Redesigning an antibody against NapD

The target is the chaperone NapD from Rhizobium, whose residues carry no prefix: MVDAPAVWHISSAVVVAHPARAVEVAATIARFPDVEVHAVSGSKIVIVIEGERLGALGDRLIEISALAGVVSANMVFEQTMPQENTP

The starting antibody Fv, numbered sequentially along its heavy (H:) and light (L:) chains, is: VH: EVQLVESGGDLVKPGGSLKLSCAASGFTFSEYDMSWVRQTPDKRLEWVATISLTGLSQYYPDTVKGRFTISRDNAKNTLYLQMSSLKSEDTAMYYCTRNFNEDGIPTGDFDYWGQGTSVTVSS VL: NIMMTQSPSSLAVSAGEKVTMNCKSSQSLVEKIDGKNYLAWYQQKPGQSPKLLIYWASTRYSGVPDRFTGSGSGTDFTLTISSVQTEDLAVYYCHQSLSFSPLTFGGGTKLEIK

Predicted structure:
Amino acid sequence: MVDAPAVWHISSAVVVAHPARAVEVAATIARFPDVEVHAVSGSKIVIVIEGERLGALGDRLIEISALAGVVSANMVFEQTMPQENTP
Amino acid sequence: EVQLVESGGDLVKPGGSLKLSCAASGFTFSEYDMSWVRQTPDKRLEWVATISLTGLSQYYPDTVKGRFTISRDNAKNTLYLQMSSLKSEDTAMYYCTRNFNEDGIPTGDFDYWGQGTSVTVSS
Amino acid sequence: NIMMTQSPSSLAVSAGEKVTMNCKSSQSLVEKIDGKNYLAWYQQKPGQSPKLLIYWASTRYSGVPDRFTGSGSGTDFTLTISSVQTEDLAVYYCHQSLSFSPLTFGGGTKLEIK
Repeated sequence: MVDAPAVWHISSAVVVAHPARAVEVAATIARFPDVEVHAVSGSKIVIVIEGERLGALGDRLIEISALAGVVSANMVFEQTMPQENTP
Repeated sequence: EVQLVESGGDLVKPGGSLKLSCAASGFTFSEYDMSWVRQTPDKRLEWVATISLTGLSQYYPDTVKGRFTISRDNAKNTLYLQMSSLKSEDTAMYYCTRNFNEDGIPTGDFDYWGQGTSVTVSS
Repeated sequence: NIMMTQSPSSLAVSAGEKVTMNCKSSQSLVEKIDGKNYLAWYQQKPGQSPKLLIYWASTRYSGVPDRFTGSGSGTDFTLTISSVQTEDLAVYYCHQSLSFSPLTFGGGTKLEIK
């Protein structure tokens, strides 16, 4: 039996978009299952990414960084906590 | 024209493994998220897996999580589904699907479907 | 899980008639960020794979005839075929894509032509 690690990762990040594209970028990001859009203010979009694997959070940030209209996507805060899960 | 051609469906026993392939053509494969959707014998449709255009992100419903792995090879324009620990309820027609974006927004819908490949899990 | 309930399960009409079928979700399908309803309709003709007809509740996919109209919002959605043609014989499925935990389809409405 292979057990997954009993941890859950939460990261907040700031996505900087070109000002004219910020609303469009936020709508795209909101569609990602592992991401929640927390706030949109001018060119800045505050997001939360969650998952079972820290690498998955980084992979999502790489994908967000590559979206048209995105200048940068930088993690601001990260927390690892026990995962309440059953197999 | 956009074409999605699935292969690898077979009759397998419970607990078995099977790898499905989907050959894509007629569009720039690396620009699209891709999914697998299955249709059970009672004609119900069930989403099985989605993989991002880069291959870095994958999503599964709890019903297959841990047993199925979606993957892609963008150099070969091919989507895969590795299935393991197969159960009788996995019996279905498996469709390769292309995820549809409108105005840059992922709709979460599937605008092209292959013909399907049949998987039967039976003792 | 967002449950999707379609009604009726089947119906039969004559060519040229208007058909209405319904889809109900257990939760609102409105994405707060963009205000769109993440509800789609698919058509599956006998022996074929499904085809996308309508997305965002009411937007026709490219190439879909204008006799197909999607309407509704929130939890209640309708697909209308204004003048049914013989090639419209199919099962019609609604699909929600607001939540990937998981994505879910309705059970389908079978349309028969008398």

All structures and binding changes here are computed rather than measured, and reflect how a structure prediction model rates each variant's interface.

1. H:Tyr59 rests against Pro33 and hydrogen-bonds to Arg60, so what does H:Y59D do? The calculation strongly disfavors it and finds no reliable binding pose. Aspartate could in principle pair with arginine, but it probably lacks the reach and packing surface of the tyrosine. The starting design remains the baseline.

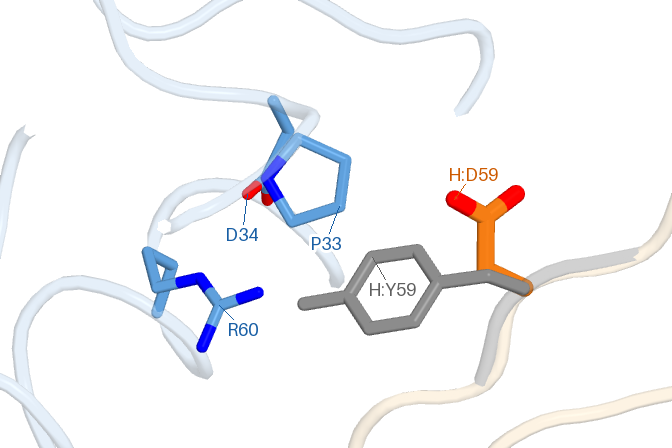
H:Y59D is overlaid on the baseline pose near NapD's Pro33, Asp34 and Arg60, with the old side chain gray, the new one orange and target residues blue. In every panel, a dashed line is a polar contact in that particular model; only those that persist from model to model count as bonds in the text.

2. What happens with H:S57K, where the serine hydrogen-bonds to Glu63? Predicted binding falls sharply, and the antibody cannot be placed with confidence. Although lysine complements the glutamate's charge, it may be too long for this spot, and it brings a positive charge near Arg60.

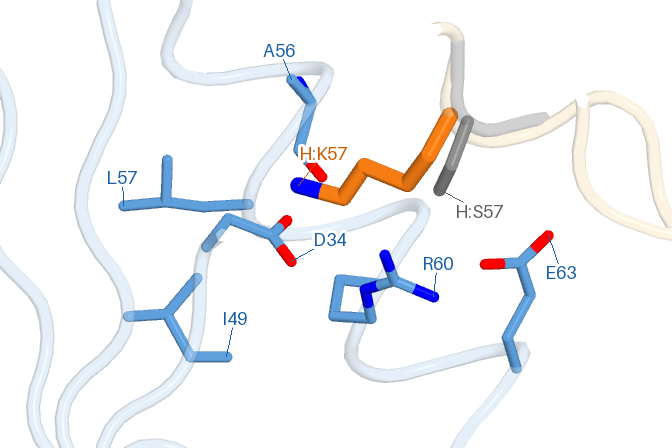
H:S57K is overlaid on the baseline pose near NapD's Ala56, Arg60 and Glu63.

3. H:Leu56 lies against Asp59, Ile62 and Glu63, L:Glu31 grazes Ala30 and Arg31, and L:Leu98 just reaches Arg31. How do H:L56N, L:E31F and L:L98M fare together? They are heavily disfavored by the calculation, with no dependable pose. Losing the leucine's nonpolar packing is a plausible cause, though either light-chain substitution could contribute.

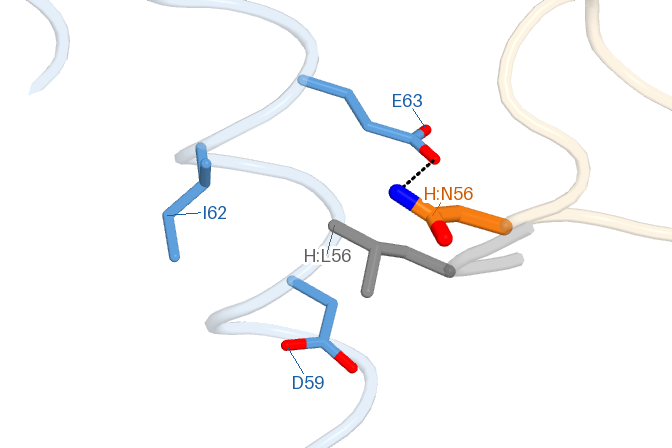
H:L56N is shown with NapD's Asp59, Ile62 and Glu63.

4. Does L:S99N matter, given that the serine has no consistent contact with NapD? Predicted binding is essentially unchanged, and the baseline stays. The asparagine finds no lasting partner either, which probably explains the indifference.

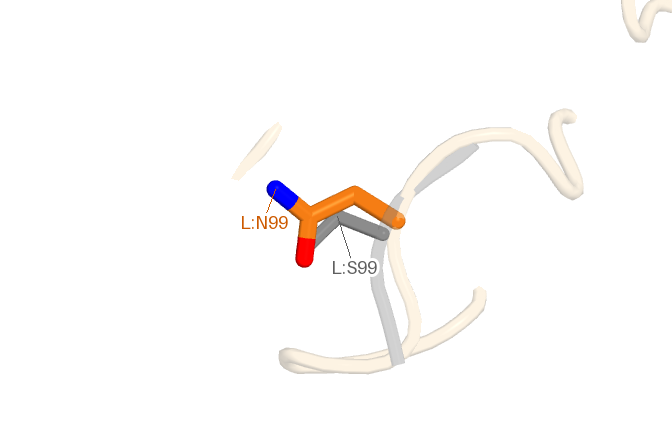
L:S99N is shown with no target residue close enough to draw.

5. L:Asp34 brushes Ala27, L:Tyr38 packs against Arg31, and L:Leu98 lightly touches that arginine. What follows from L:D34N, L:Y38F and L:L98Y? The variant is predicted to diminish binding. L:Asn34 hydrogen-bonds to Glu24 and packs against it and Ala27, while both new aromatic residues keep their predecessors' contacts. H:Ile105 shifts from Ala27 and Arg31 to Glu24, and H:Gly104 loses a backbone hydrogen bond to Thr28. These mixed changes do not identify the cause.

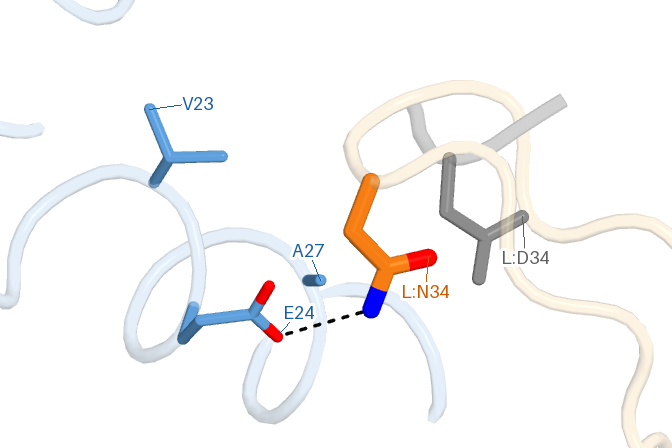
L:D34N is shown with NapD's Val23, Glu24 and Ala27.

6. What about H:I105Y with L:S97L, where the isoleucine sits on Ala27 and Arg31 and the serine's backbone hydrogen-bonds to Arg31? A large loss of binding is predicted, and no trustworthy pose emerges. Both replacements are bulkier, so either might crowd the space around Arg31.

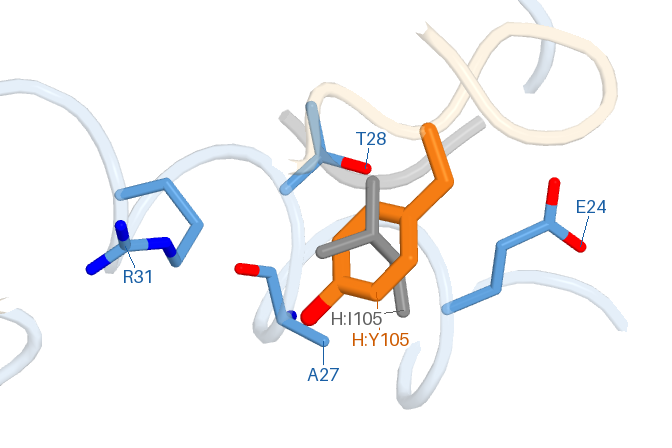
H:I105Y is overlaid on the baseline pose near NapD's Glu24, Ala27, Thr28 and Arg31.

7. How does the antibody respond to H:Y59R and H:I105M, which replace the tyrosine on Pro33 and Arg60 and the isoleucine on Ala27 and Arg31? The calculation strongly disfavors the pair and leaves the pose uncertain. The new arginine may repel Arg60, but the methionine's effect cannot be separated out.

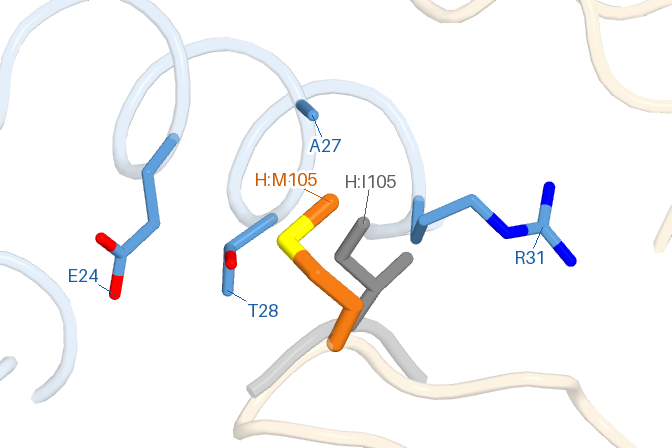
H:I105M is overlaid on the baseline pose near NapD's Glu24, Ala27, Thr28 and Arg31.

8. H:Tyr59 and L:Phe100 both touch Pro33, and the tyrosine also bonds to Arg60. What do H:Y59F and L:F100L do? They are predicted to diminish binding greatly, with no convincing pose. One removes a hydroxyl and the other an aromatic ring, and either loss could be responsible.

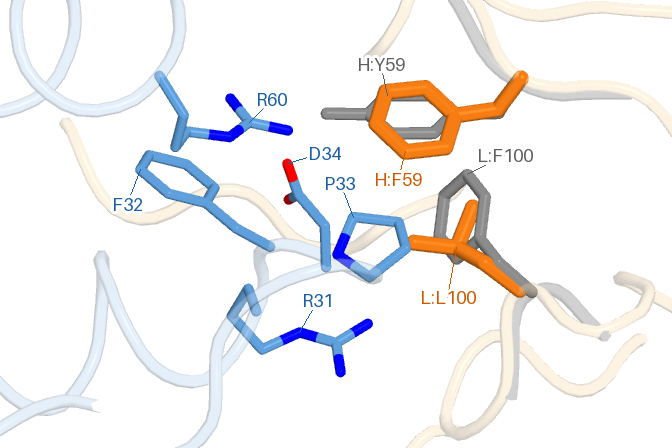
H:Y59F and L:F100L are overlaid on the baseline pose near NapD's Arg31, Pro33 and Arg60.

9. Suppose H:Y59L, at the Pro33 and Arg60 contact, joins H:D103E, where the aspartate has no regular partner, and H:G108S, where the glycine skims Arg31. What results? Computed binding drops steeply, and the antibody has no settled placement. Leucine cannot supply the tyrosine's hydrogen bond, though replacing a flexible glycine might also distort its loop.

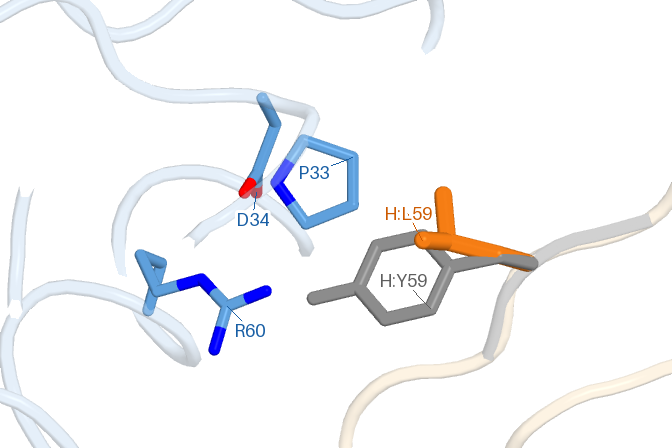
H:Y59L is overlaid on the baseline pose near NapD's Pro33, Asp34 and Arg60.

10. How does H:Y59Q, at the same contact, fare alongside L:D34M, where the aspartate only grazes Ala27? This variant is strongly disfavored by the calculation and yields no reliable pose. Glutamine can form hydrogen bonds but has no ring to lay against Pro33, which may matter; the methionine's share is unknown.

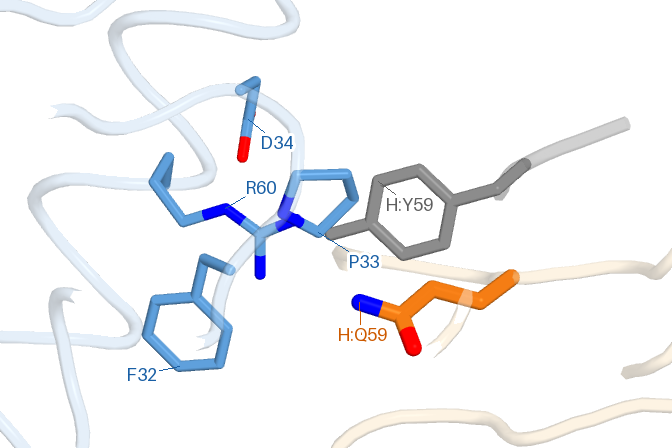
H:Y59Q is shown with NapD's Phe32, Pro33, Asp34 and Arg60.

11. H:Ser52 hydrogen-bonds to Glu63, H:Tyr59 meets Pro33 and Arg60, and H:Pro106 lies on Thr28 and Arg31, its backbone bonding to the latter. What comes of H:S52K, H:Y59F and H:P106V? Predicted binding is far weaker, and the antibody docks differently. H:Lys52 bonds to the backbone of Ala30 and touches Glu36, H:Phe59 has no stable contact, and H:Val106 bonds through its backbone to Arg31. Losing the hydrogen bonds to Glu63 and Arg60 may have released the original pose.

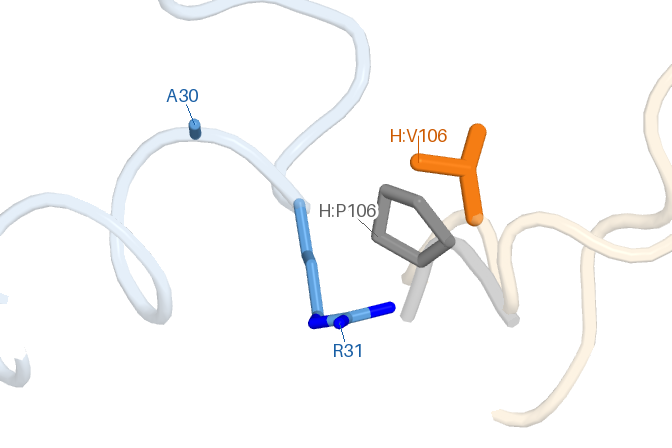
H:P106V is shown near NapD's Ala30 and Arg31, with the baseline antibody overlaid on the variant's pose.

12. What is the effect of H:T54S and H:L56Y, where the threonine bonds to Glu63 and the leucine covers Asp59, Ile62 and Glu63? The calculation disfavors the pair. Both new residues keep the same partners, so the contacts do not explain the decline.

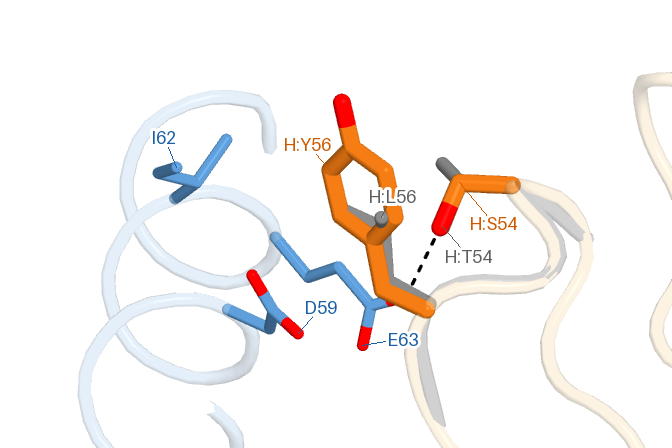
H:L56Y and H:T54S are shown with NapD's Asp59, Ile62 and Glu63.

13. L:Glu31 makes glancing contact with Ala30 and Arg31, as L:Asp34 does with Ala27. What do L:E31V and L:D34N bring? They are predicted to boost binding, and this variant becomes the baseline. L:Val31 packs against Ala27 and Arg31, while L:Asn34 bonds to Glu24 and rests on it and Ala27. L:Lys36 gains a salt bridge to Glu24, and L:Ile33 reaches Val23. Removing two negative charges near Glu24 while adding nonpolar surface probably suits this helix. H:Gly104 and H:Ile105 change contacts just as in variant 5, suggesting that the earlier decline involved L:Y38F, L:L98Y or the absence of L:E31V.

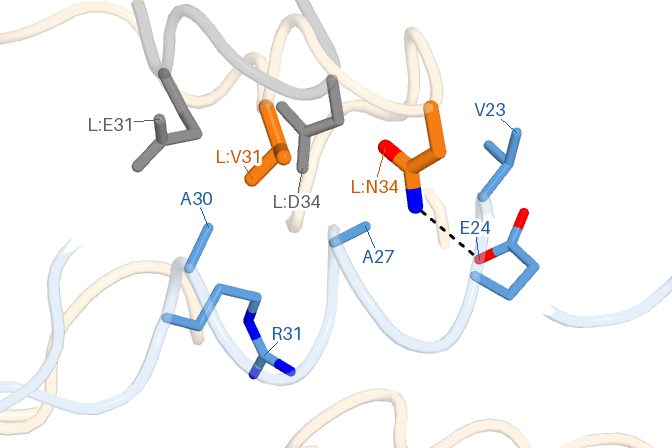
L:D34N and L:E31V are shown with NapD's Val23, Glu24, Ala27, Ala30 and Arg31.

14. H:Ser57 now bonds to Glu63 through both backbone and side chain, and L:Asn34 engages Glu24 and Ala27. How do H:S57Q and L:N34T compare? Modelled binding is much poorer, no credible pose is found, and the baseline stands. Glutamine, like lysine, may be too large for the serine's place, while threonine may fall short of Glu24.

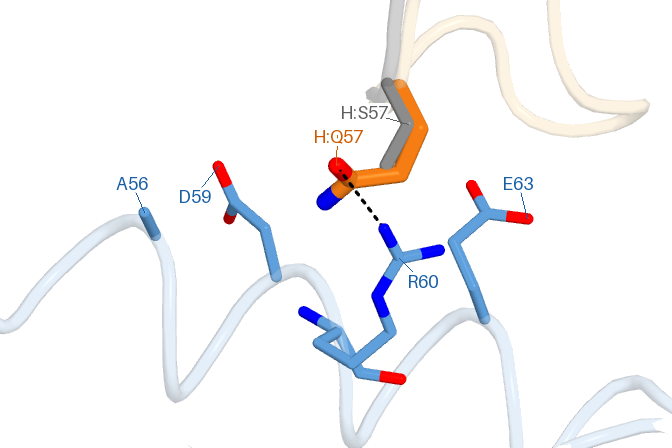
H:S57Q is shown with NapD's Ala56, Asp59, Arg60 and Glu63.

15. Does H:L53K matter, given that the leucine has no consistent contact with NapD? The calculation favors it, and it joins the baseline. The lysine packs against Ala66 and hydrogen-bonds to its backbone. Its length and terminal amine likely let it reach a carbonyl that leucine cannot bond to.

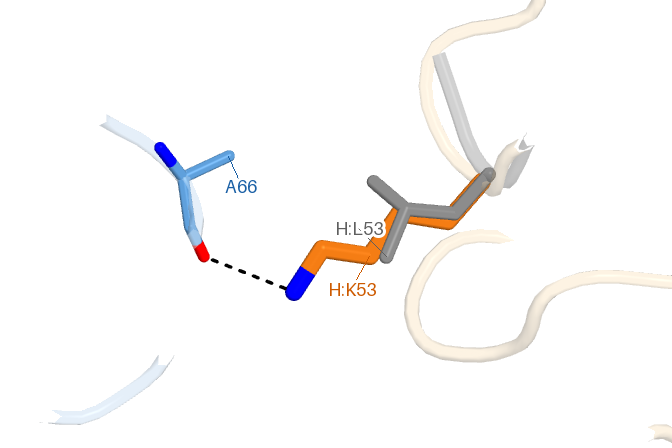
H:L53K is shown with NapD's Ala66.

16. What happens with H:N101Q, H:I105L and L:S99N, when only the isoleucine has a steady contact, at Glu24? Predicted binding improves, and all three enter the baseline. H:Leu105 touches Glu24, Val25, Leu67 and Ala68, L:Asn99 brushes Arg31, and H:Gln101 has no regular partner. H:Ser57 picks up a hydrogen bond to Glu63, while H:Asp103 loses a salt bridge to Arg21. Leucine's different branching may fit the nonpolar patch better, although no variant isolates its contribution.

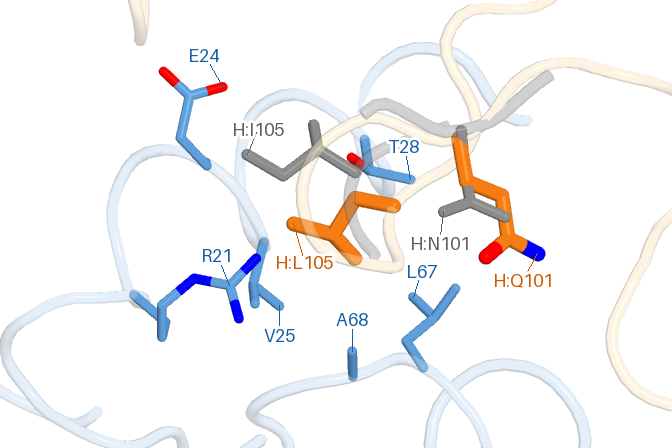
H:I105L and H:N101Q are shown with NapD's Arg21, Glu24, Val25, Thr28, Leu67 and Ala68.

17. How do H:E31S, H:Q58K and L:V30L fare, at positions with no lasting hold on NapD? The calculation rates the variant about level with the baseline, which is kept. None of the new residues engages the target steadily, the likely reason so little changes.

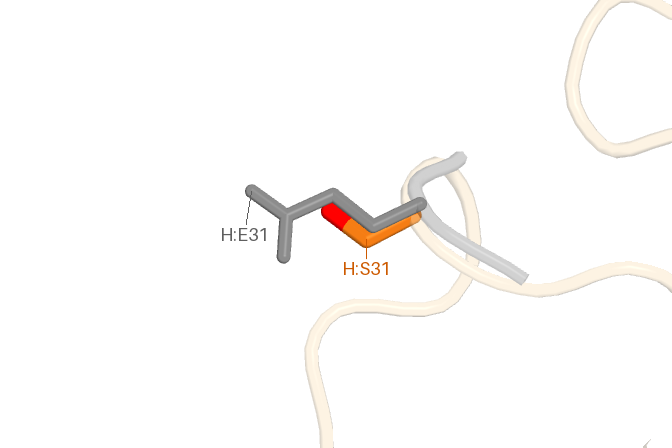
H:E31S is shown with no target residue close enough to draw.

The best design is variant 16, which carries H:L53K, H:N101Q, H:I105L, L:E31V, L:D34N and L:S99N. It is predicted to bind far better than the starting design, with a confidently modelled interface.

Its sequence is: VH: EVQLVESGGDLVKPGGSLKLSCAASGFTFSEYDMSWVRQTPDKRLEWVATISKTGLSQYYPDTVKGRFTISRDNAKNTLYLQMSSLKSEDTAMYYCTRNFQEDGLPTGDFDYWGQGTSVTVSS VL: NIMMTQSPSSLAVSAGEKVTMNCKSSQSLVVKINGKNYLAWYQQKPGQSPKLLIYWASTRYSGVPDRFTGSGSGTDFTLTISSVQTEDLAVYYCHQSLNFSPLTFGGGTKLEIK

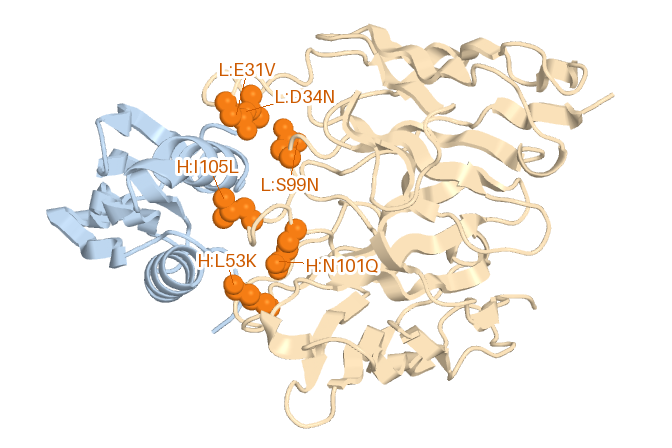
The whole final complex shows NapD in pale blue and the antibody in pale orange, with side chains that differ from the start as orange spheres.

Around NapD's Arg60 and Glu63, the predictions favor small hydroxyl-bearing side chains, namely H:Ser52, H:Thr54 and H:Ser57, with H:Leu56 packing alongside. They favor H:Tyr59, which offers both a ring for Pro33 and a hydroxyl for Arg60, and a long hydrogen-bond donor, H:Lys53, for the backbone of Ala66.

Along the helix bearing Glu24 and Arg31, they favor medium-sized nonpolar side chains at L:Val31, L:Ile33 and H:Leu105, and neutral or positive partners for Glu24 in L:Asn34 and L:Lys36. Arg31 is held by packing from L:Tyr38 and by backbone hydrogen bonds from H:Pro106, H:Thr107 and L:Ser97.

The predictions argue against long side chains in place of the serines facing Glu63, even with a complementary charge, and against added aromatic bulk near Arg31. Every variant replacing H:Tyr59 is strongly disfavored. Most of these cautions come from combined substitutions, so the firmest are those tested singly: avoid H:Y59D and H:S57K.